Nanobody variants against a DUF47 family protein

Target, a DUF47 family protein from Alphaproteobacteria: MIYYGPPLAVETSENAGQLTRRIRNLIGTVALDCDCRQRVNDALQRFMTQEQQRHDRQCLLDARQHRASIAALVDLLGELEDVSWQEGDRSVFAELAHIFDDIARMAALGSAAMQMISHDGAVP

Starting nanobody (VHH), numbered sequentially along the chain: EVQLVESGGGVVQPGGSLRLSCAASGFVYRLGKMYWYRQAAGIERELIASITAGGSADYADSVKGRFTISRDNSENTMYLQMNSLRAEDTGLYYCVKRSYYIDPSHFVTYTDHWGQGTLVTVSS

Here is the predicted structure of the unmutated complex.
Amino acid sequence: MIYYGPPLAVETSENAGQLTRRIRNLIGTVALDCDCRQRVNDALQRFMTQEQQRHDRQCLLDARQHRASIAALVDLLGELEDVSWQEGDRSVFAELAHIFDDIARMAALGSAAMQMISHDGAVP
Amino acid sequence: EVQLVESGGGVVQPGGSLRLSCAASGFVYRLGKMYWYRQAAGIERELIASITAGGSADYADSVKGRFTISRDNSENTMYLQMNSLRAEDTGLYYCVKRSYYIDPSHFVTYTDHWGQGTLVTVSS
Repeated sequence: MIYYGPPLAVETSENAGQLTRRIRNLIGTVALDCDCRQRVNDALQRFMTQEQQRHDRQCLLDARQHRASIAALVDLLGELEDVSWQEGDRSVFAELAHIFDDIARMAALGSAAMQMISHDGAVP
Repeated sequence: EVQLVESGGGVVQPGGSLRLSCAASGFVYRLGKMYWYRQAAGIERELIASITAGGSADYADSVKGRFTISRDNSENTMYLQMNSLRAEDTGLYYCVKRSYYIDPSHFVTYTDHWGQGTLVTVSS
């Protein structure tokens, strides 16, 4: 499964590859000489490279924030050392379970972000 | 939506004792530390004690051995037993609880909830 996941709140933009393909298709309907066509293609390639780099930087920043969030939740999990299996108020176990689930989700998002950066360098 | 109300402050002679209470209401998760802070006139707020949901406590050096923090999770109430009170213990005592949540980007954020304070005056 590819984790190019958009931000949870908004997914309205096409990616750089989709936009570049649309632009190339439009330019393909215009009679350009070979030199002009090459300059346009070079500019589009430069744009795509820049957008990939911007996306990679954002992925890394997001992963750093997920690491910080995991650390915060791990600190809260320190309260496990005080909880007894015979605890009368069982709601604490549900709270703890949710914390583990949140850590797992943050870890998965961090992993996906690293895999995206790894693959961006492999595909020209 | 979490509300904290302190009580039990008053005027006491040096060497005396007071017991402060902090009642929590609203949507209150059991996990997470609760804190007592104090503020003497013209001085920044000082963290004096903290307690986990499981009862593990930490104290500032200035109050160790004289103050005891405790917590009754079934009543959502925290207490501070203050013994051997001194003039320098005079100040406004605040109850604090940190709540955290996970935003749509799956990052941890938190808010400290503060009570209004209860005044402790130690005068000879």

All structures and effects on binding were obtained by computation, and none was measured by experiment.

1. When introduced into CDR2 of the starting binder, G54T improved predicted binding. Gly54 had only grazed target Glu79 and Asp82, whereas Thr54 rested against target Val83 and Glu87. Elsewhere, binder Tyr29 gained contact with target Leu76 and Ile99 and a hydrogen bond to Asp102, while binder Arg30 lost its salt bridge to target Glu87 and binder Thr52 its hydrogen bond to target Asp82. The benefit may have come from the added side chain, the better seating of Tyr29, or both. This variant became the template.

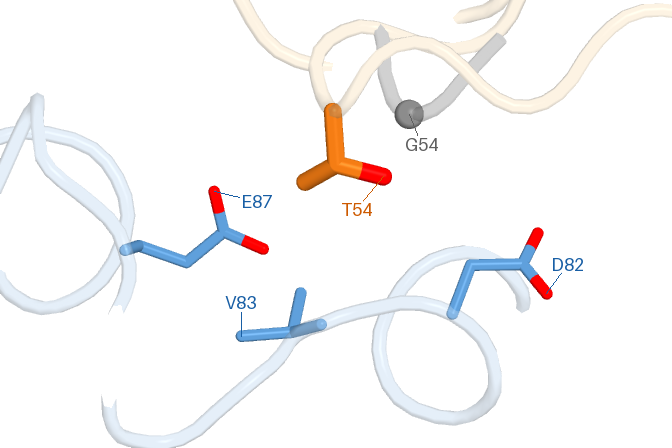
G54T beside target Asp82, Val83 and Glu87, with the old residue in gray, the new side chain in orange and target residues in blue. These views use one predicted model apiece and draw its polar contacts as dashes; the text counts only contacts that most of the models share.

2. Y110L, in CDR3, was evaluated for its effect on binding, and the prediction was favorable. Tyr110 had made no lasting contact with the target, but Leu110 settled against target Ala72, and binder Tyr100 picked up target Leu73. Leucine probably fitted the small nonpolar patch at Ala72 better than the longer, more rigid tyrosine. The template now carried G54T+Y110L.

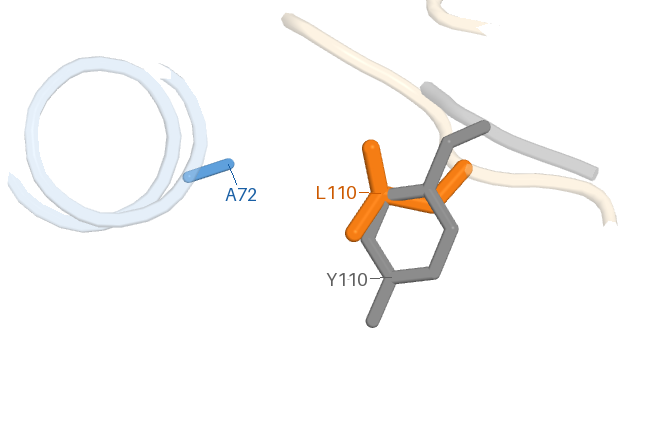
Y110L shown with target Ala72.

3. With V108Y in CDR3, the binder was predicted to hold the target far more loosely. Val108 had sat against target Ser69, Leu73 and Met106, with a backbone hydrogen bond to Ser69. The tyrosine variant could not be placed reliably on the target, so its contacts were unknown. A large aromatic ring presumably overfilled a site suited to compact valine. The template kept Val108.

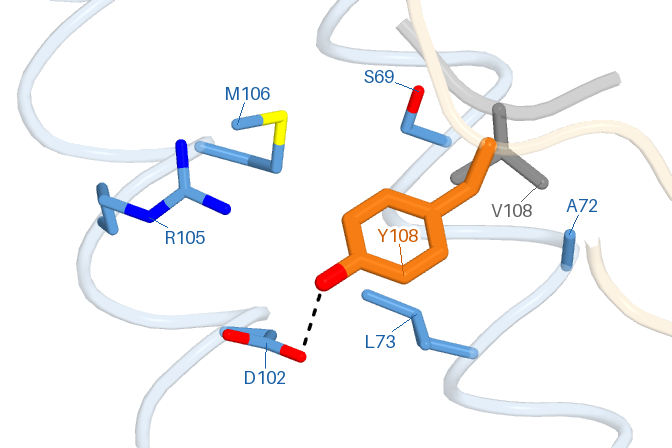
V108Y among target Ser69, Ala72, Leu73, Asp102, Arg105 and Met106.

4. Against the template, I102L in CDR3 lost heavily on predicted binding. Binder Ile102 had leaned on target Met106, and with leucine there the complex had no dependable arrangement. The two side chains are alike in size and hydrophobicity but branch at different carbons, so isoleucine may have helped to shape the loop. Its contact with Met106 alone did not explain so large an effect. The mutation was dropped.

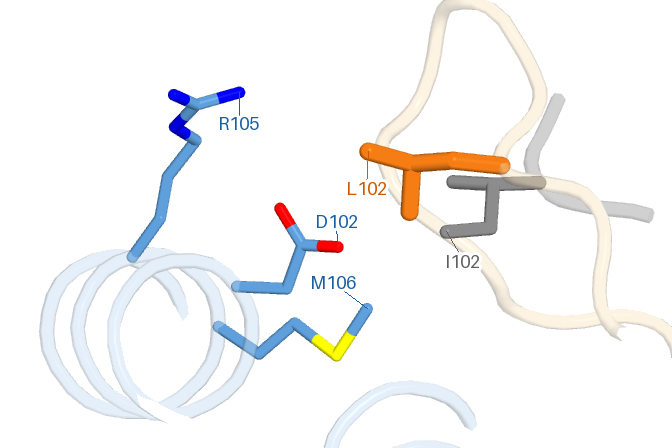
I102L near target Asp102, Arg105 and Met106.

5. Relative to the template, T52N in CDR2 weakened the modelled association. Like Thr52, Asn52 lay against target Glu79, and its amide added a hydrogen bond to target Asp82. Binder Arg30 also gained a salt bridge to target Asp89, but binder Tyr29 came away from target Leu73, Leu76 and Ile99. The new polar contacts apparently did not repay that loss of hydrophobic packing. Thr52 stayed.

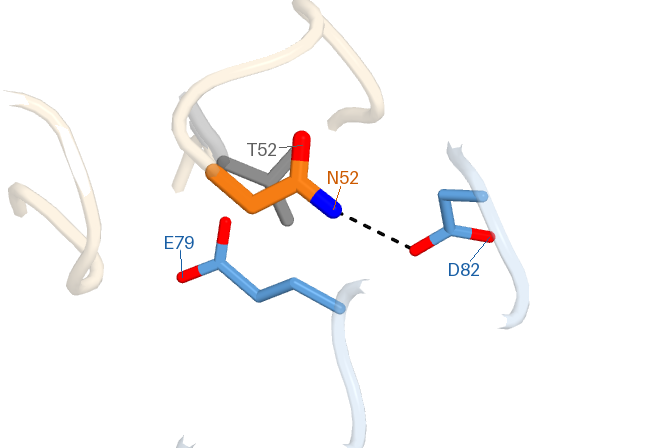
T52N beside target Glu79 and Asp82.

6. Introducing L110G into CDR3 impaired predicted binding. Leu110 had covered target Ala72, whereas glycine made no persistent contact, and binder Tyr100 lost its hold on target Leu73. These were the same contacts that had arrived with Y110L, which suggested that leucine both touched the helix itself and supported Tyr100. The template retained Leu110.

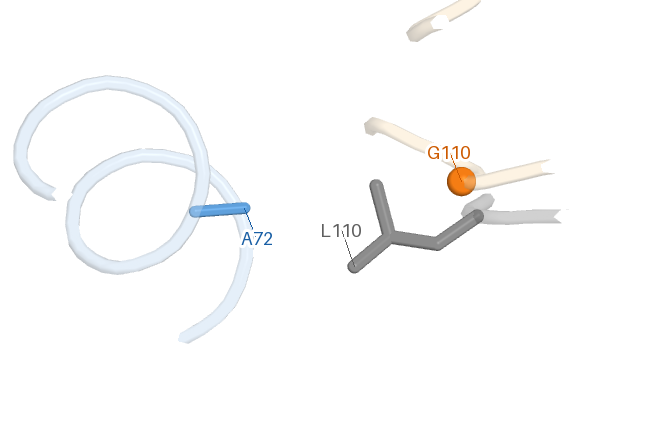
L110G shown with target Ala72.

7. F107N, in CDR3, was assessed for its effect on binding, and the computed result was strongly unfavorable. The Phe107 ring had spread across target Asp62, Gln65 and His66, while the asparagine variant gave no trustworthy binding geometry. Although those target residues are polar, their methylene groups and the histidine ring offer surface for packing, which a small amide probably could not cover. The variant was set aside.

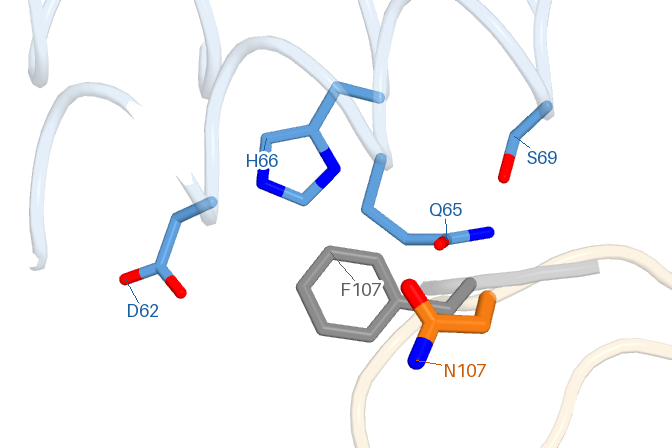
F107N facing target Asp62, Gln65, His66 and Ser69.

8. With F107K at the same position, the binder was expected to bind much more loosely. Lys107 kept contact with target Gln65 but not with Asp62 or His66, and no salt bridge to Asp62 formed despite the opposite charges. Binder Tyr29 also lost target Leu73 and Leu76, and binder Tyr100 lost target Ala72. Together with F107N, this pointed to a need for a broad nonpolar side chain. Phe107 was kept.

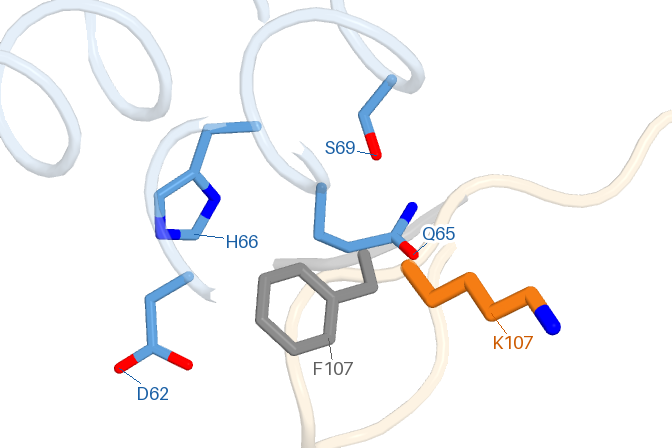
F107K facing target Asp62, Gln65, His66 and Ser69.

9. Compared with the template, Y29I in CDR1 was predicted to lose on binding by a wide margin. Tyr29 had lain on target Leu73, Leu76 and Ile99 and hydrogen-bonded to target Asp102. Ile29 merely brushed target Ile2 and Glu95, and binder Tyr100 lost target Ala72. Hydrophobicity alone seemed insufficient, since isoleucine has neither the reach nor the polar tip of tyrosine. The template was unchanged.

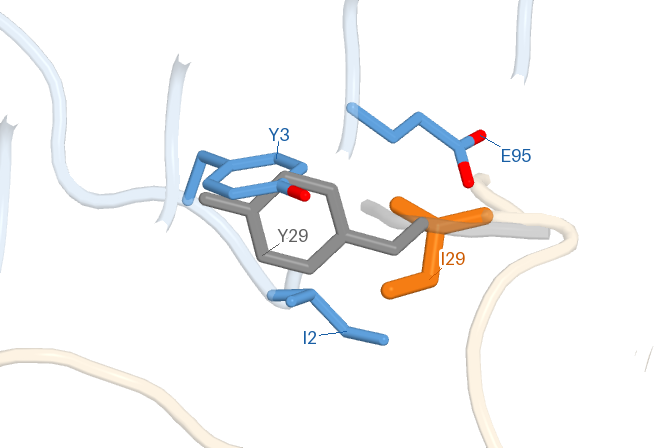
Y29I with target Ile2, Tyr3 and Glu95, the previous binder overlaid on the new pose.

10. Relative to the template, S56T in CDR2 left the predicted association about the same. Serine and threonine each made only glancing contact with target Asp82, and the other contacts held. The position appeared to lie at the rim of the interface, where an extra methyl group had little to meet. The mutation was not carried forward.

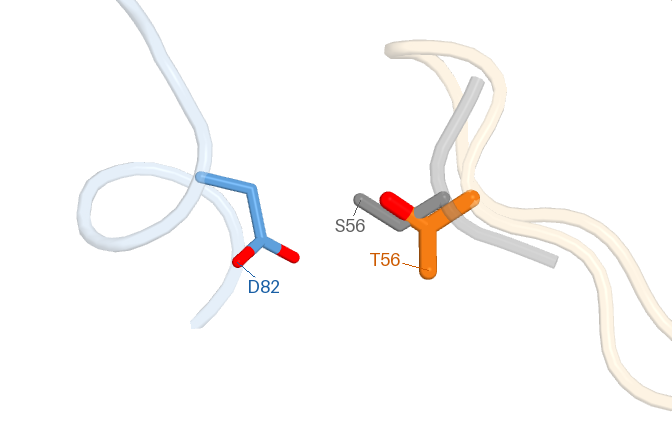
S56T beside target Asp82.

11. When placed in CDR2, T52S impaired computed binding. Ser52 still touched target Glu79, as threonine had. As with T52N, however, binder Tyr29 left target Leu73, Leu76 and Ile99, while binder Arg30 gained a salt bridge to target Asp89. The threonine methyl group may have helped to hold the neighboring loops in position, an indirect role that the Glu79 contact would not reveal. Thr52 remained.

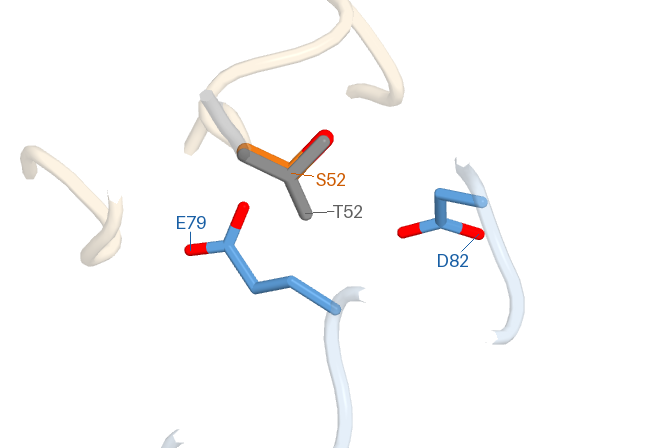
T52S beside target Glu79 and Asp82.

12. G32K, in CDR1, was evaluated for binding, and the prediction was highly unfavorable. Gly32 had made a backbone hydrogen bond to target Glu79. Lys32 instead lay against that residue and formed salt bridges with it and with target Glu95, but the binder shifted and its Tyr29 lost target Leu73, Leu76 and Ile99. The charge suited this acidic patch, yet making room for a long side chain probably cost more than the ion pairs returned. Gly32 was retained.

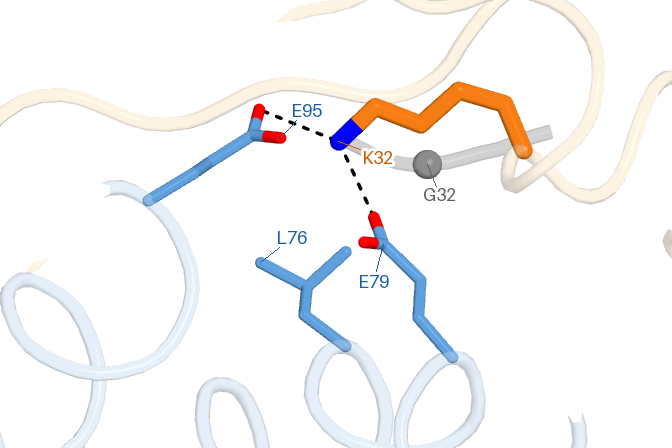
G32K among target Leu76, Glu79 and Glu95.

13. With Y29T in CDR1, the binder was modelled as binding more loosely. Thr29 only skimmed target Glu95, giving up the tyrosine's packing on target Leu73, Leu76 and Ile99 and its hydrogen bond to Asp102. Binder Lys33 also lost its backbone hydrogen bond to target Glu79. Binder Leu31 gained contact with target Leu76 and Glu79, which may explain why the penalty was smaller than for Y29I. The mutation was not kept.

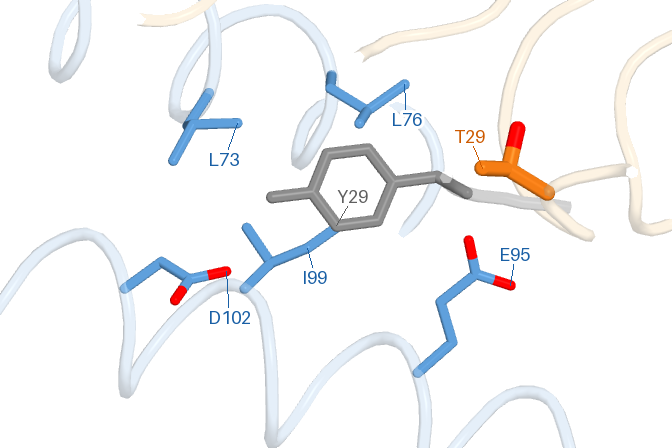
Y29T with target Leu73, Leu76, Glu95, Ile99 and Asp102.

14. Against the template, H106W in CDR3 won on predicted binding. His106 had touched target Arg105 and Leu109. Trp106 kept both, extended onto target Asp102 and Met106, and made a backbone hydrogen bond to target His66, with no contact lost elsewhere. The larger indole ring probably covered more of the helix face, where methionine, leucine and arginine all offer good partners for an aromatic group. The template became G54T+H106W+Y110L.

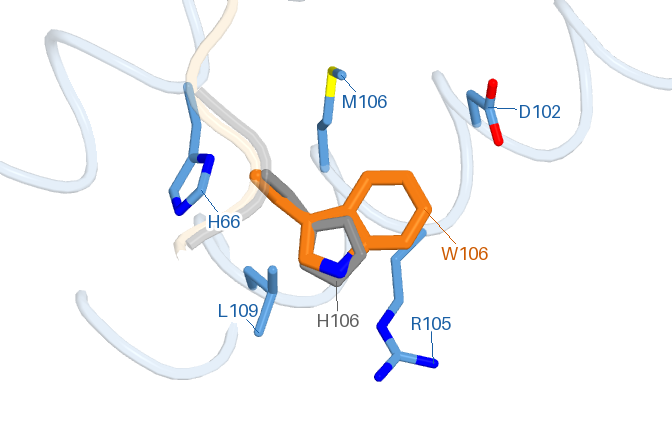
H106W among target His66, Asp102, Arg105, Met106 and Leu109.

15. Relative to the new template, Y29F in CDR1 weakened the predicted association. Removing only the hydroxyl cost both the hydrogen bond to target Asp102 and the packing on target Leu73, Leu76 and Ile99, leaving Phe29 without a stable contact. The binder moved, and its Arg30 and Leu31 lost their backbone hydrogen bonds to target Glu95. The hydroxyl therefore seemed to anchor the ring, consistent with isoleucine and threonine also missing this site. Tyr29 stayed.

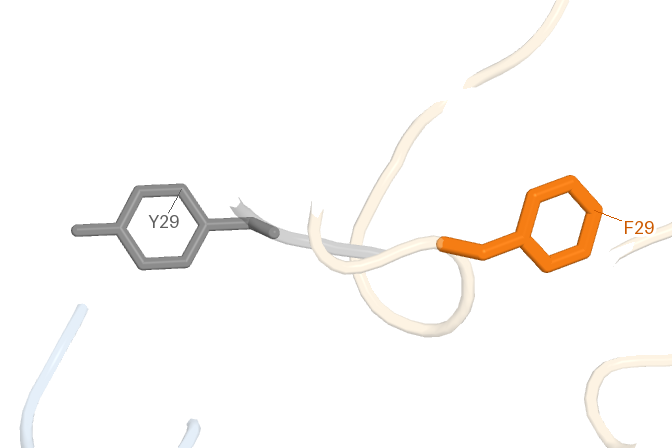
Y29F with the previous binder overlaid on the new pose and no target residue near enough to be drawn.

16. When introduced into CDR3, Y101D had essentially no effect on predicted binding. Neither Tyr101 nor Asp101 engaged the target consistently, although binder Val108 gained contact with target Leu73. Tolerance of so large a change in size and charge suggested that this side chain lay outside the binding surface. The template kept Tyr101.

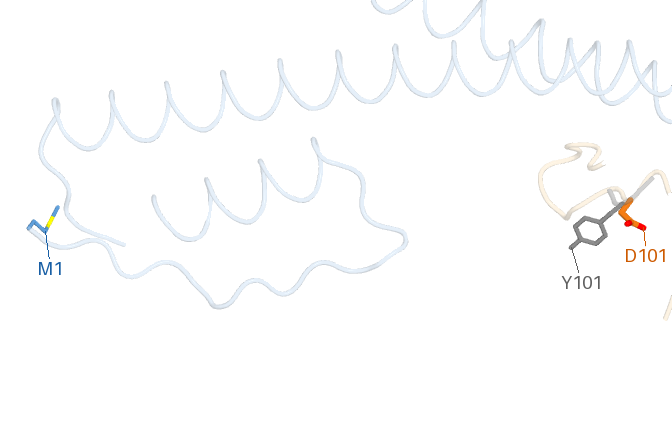
Y101D shown with target Met1.

17. T52L, in CDR2, was assessed for its effect on binding, and the computed call was unfavorable. Leu52 kept threonine's contact with target Glu79 and also reached Asp82, but binder Lys33 lost its backbone hydrogen bond to Glu79. A bulkier nonpolar group probably sat poorly between these carboxylates. As asparagine and serine had also fared worse, the particular size and branching of threonine appeared to matter. The mutation was dropped.

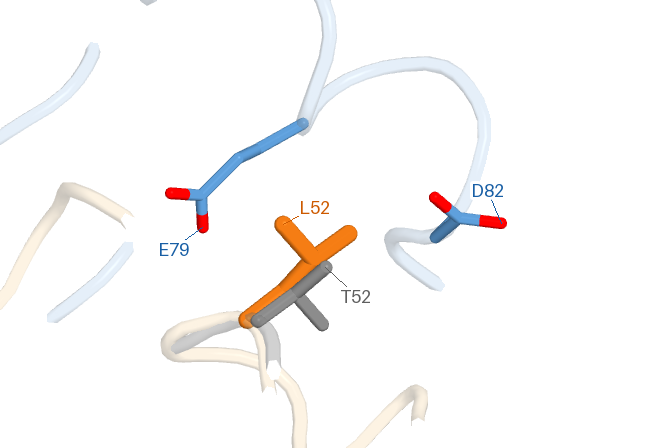
T52L beside target Glu79 and Asp82.

The best design of the series was G54T+H106W+Y110L, which ranked far above the starting binder in predicted binding and had a confidently modelled interface.

Final sequence: EVQLVESGGGVVQPGGSLRLSCAASGFVYRLGKMYWYRQAAGIERELIASITATGSADYADSVKGRFTISRDNSENTMYLQMNSLRAEDTGLYYCVKRSYYIDPSWFVTLTDHWGQGTLVTVSS

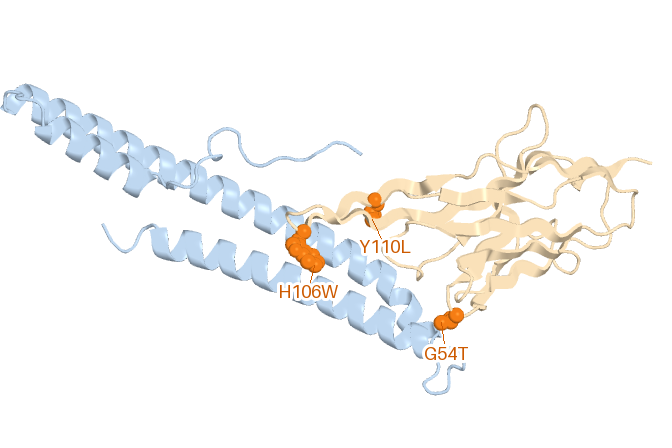
The whole final complex, with the target in pale blue, the binder in pale orange and the side chains of G54T+H106W+Y110L as orange spheres.

The predictions favored a binder that covered the target's helices with closely fitting nonpolar side chains. In CDR3, this meant a large aromatic at 106 over target Asp102, Arg105, Met106 and Leu109, and phenylalanine at 107 across target Asp62, Gln65 and His66. Binder Ile102 and Val108 supplied compact, beta-branched groups against target Met106. Binder Leu110 covered target Ala72, alongside binder Tyr100 on target Ala72, Leu73 and Leu76.

In CDR1, they favored tyrosine at 29, with its ring on target Leu73, Leu76 and Ile99 and its hydrogen bond to Asp102. Binder Leu31, which was not varied, added packing on target Val92, Leu96 and Ile99. Backbone hydrogen bonds tied binder Arg30 and Leu31 to target Glu95, and binder Gly32, Lys33 and Ala53 to target Glu79. Around that network, the preferred binder residues were glycine at 32 and threonine at both 52 and 54, the latter against target Val83.

The predictions argued against bulk at binder positions 32 and 108, polar replacements at 107, altered branching at 102 and removal of the side chain at 110. Positions 56 and 101 were indifferent to the one substitution tried at each. New salt bridges and hydrogen bonds did not improve predicted binding in any variant where binder Tyr29 lost its hydrophobic seat.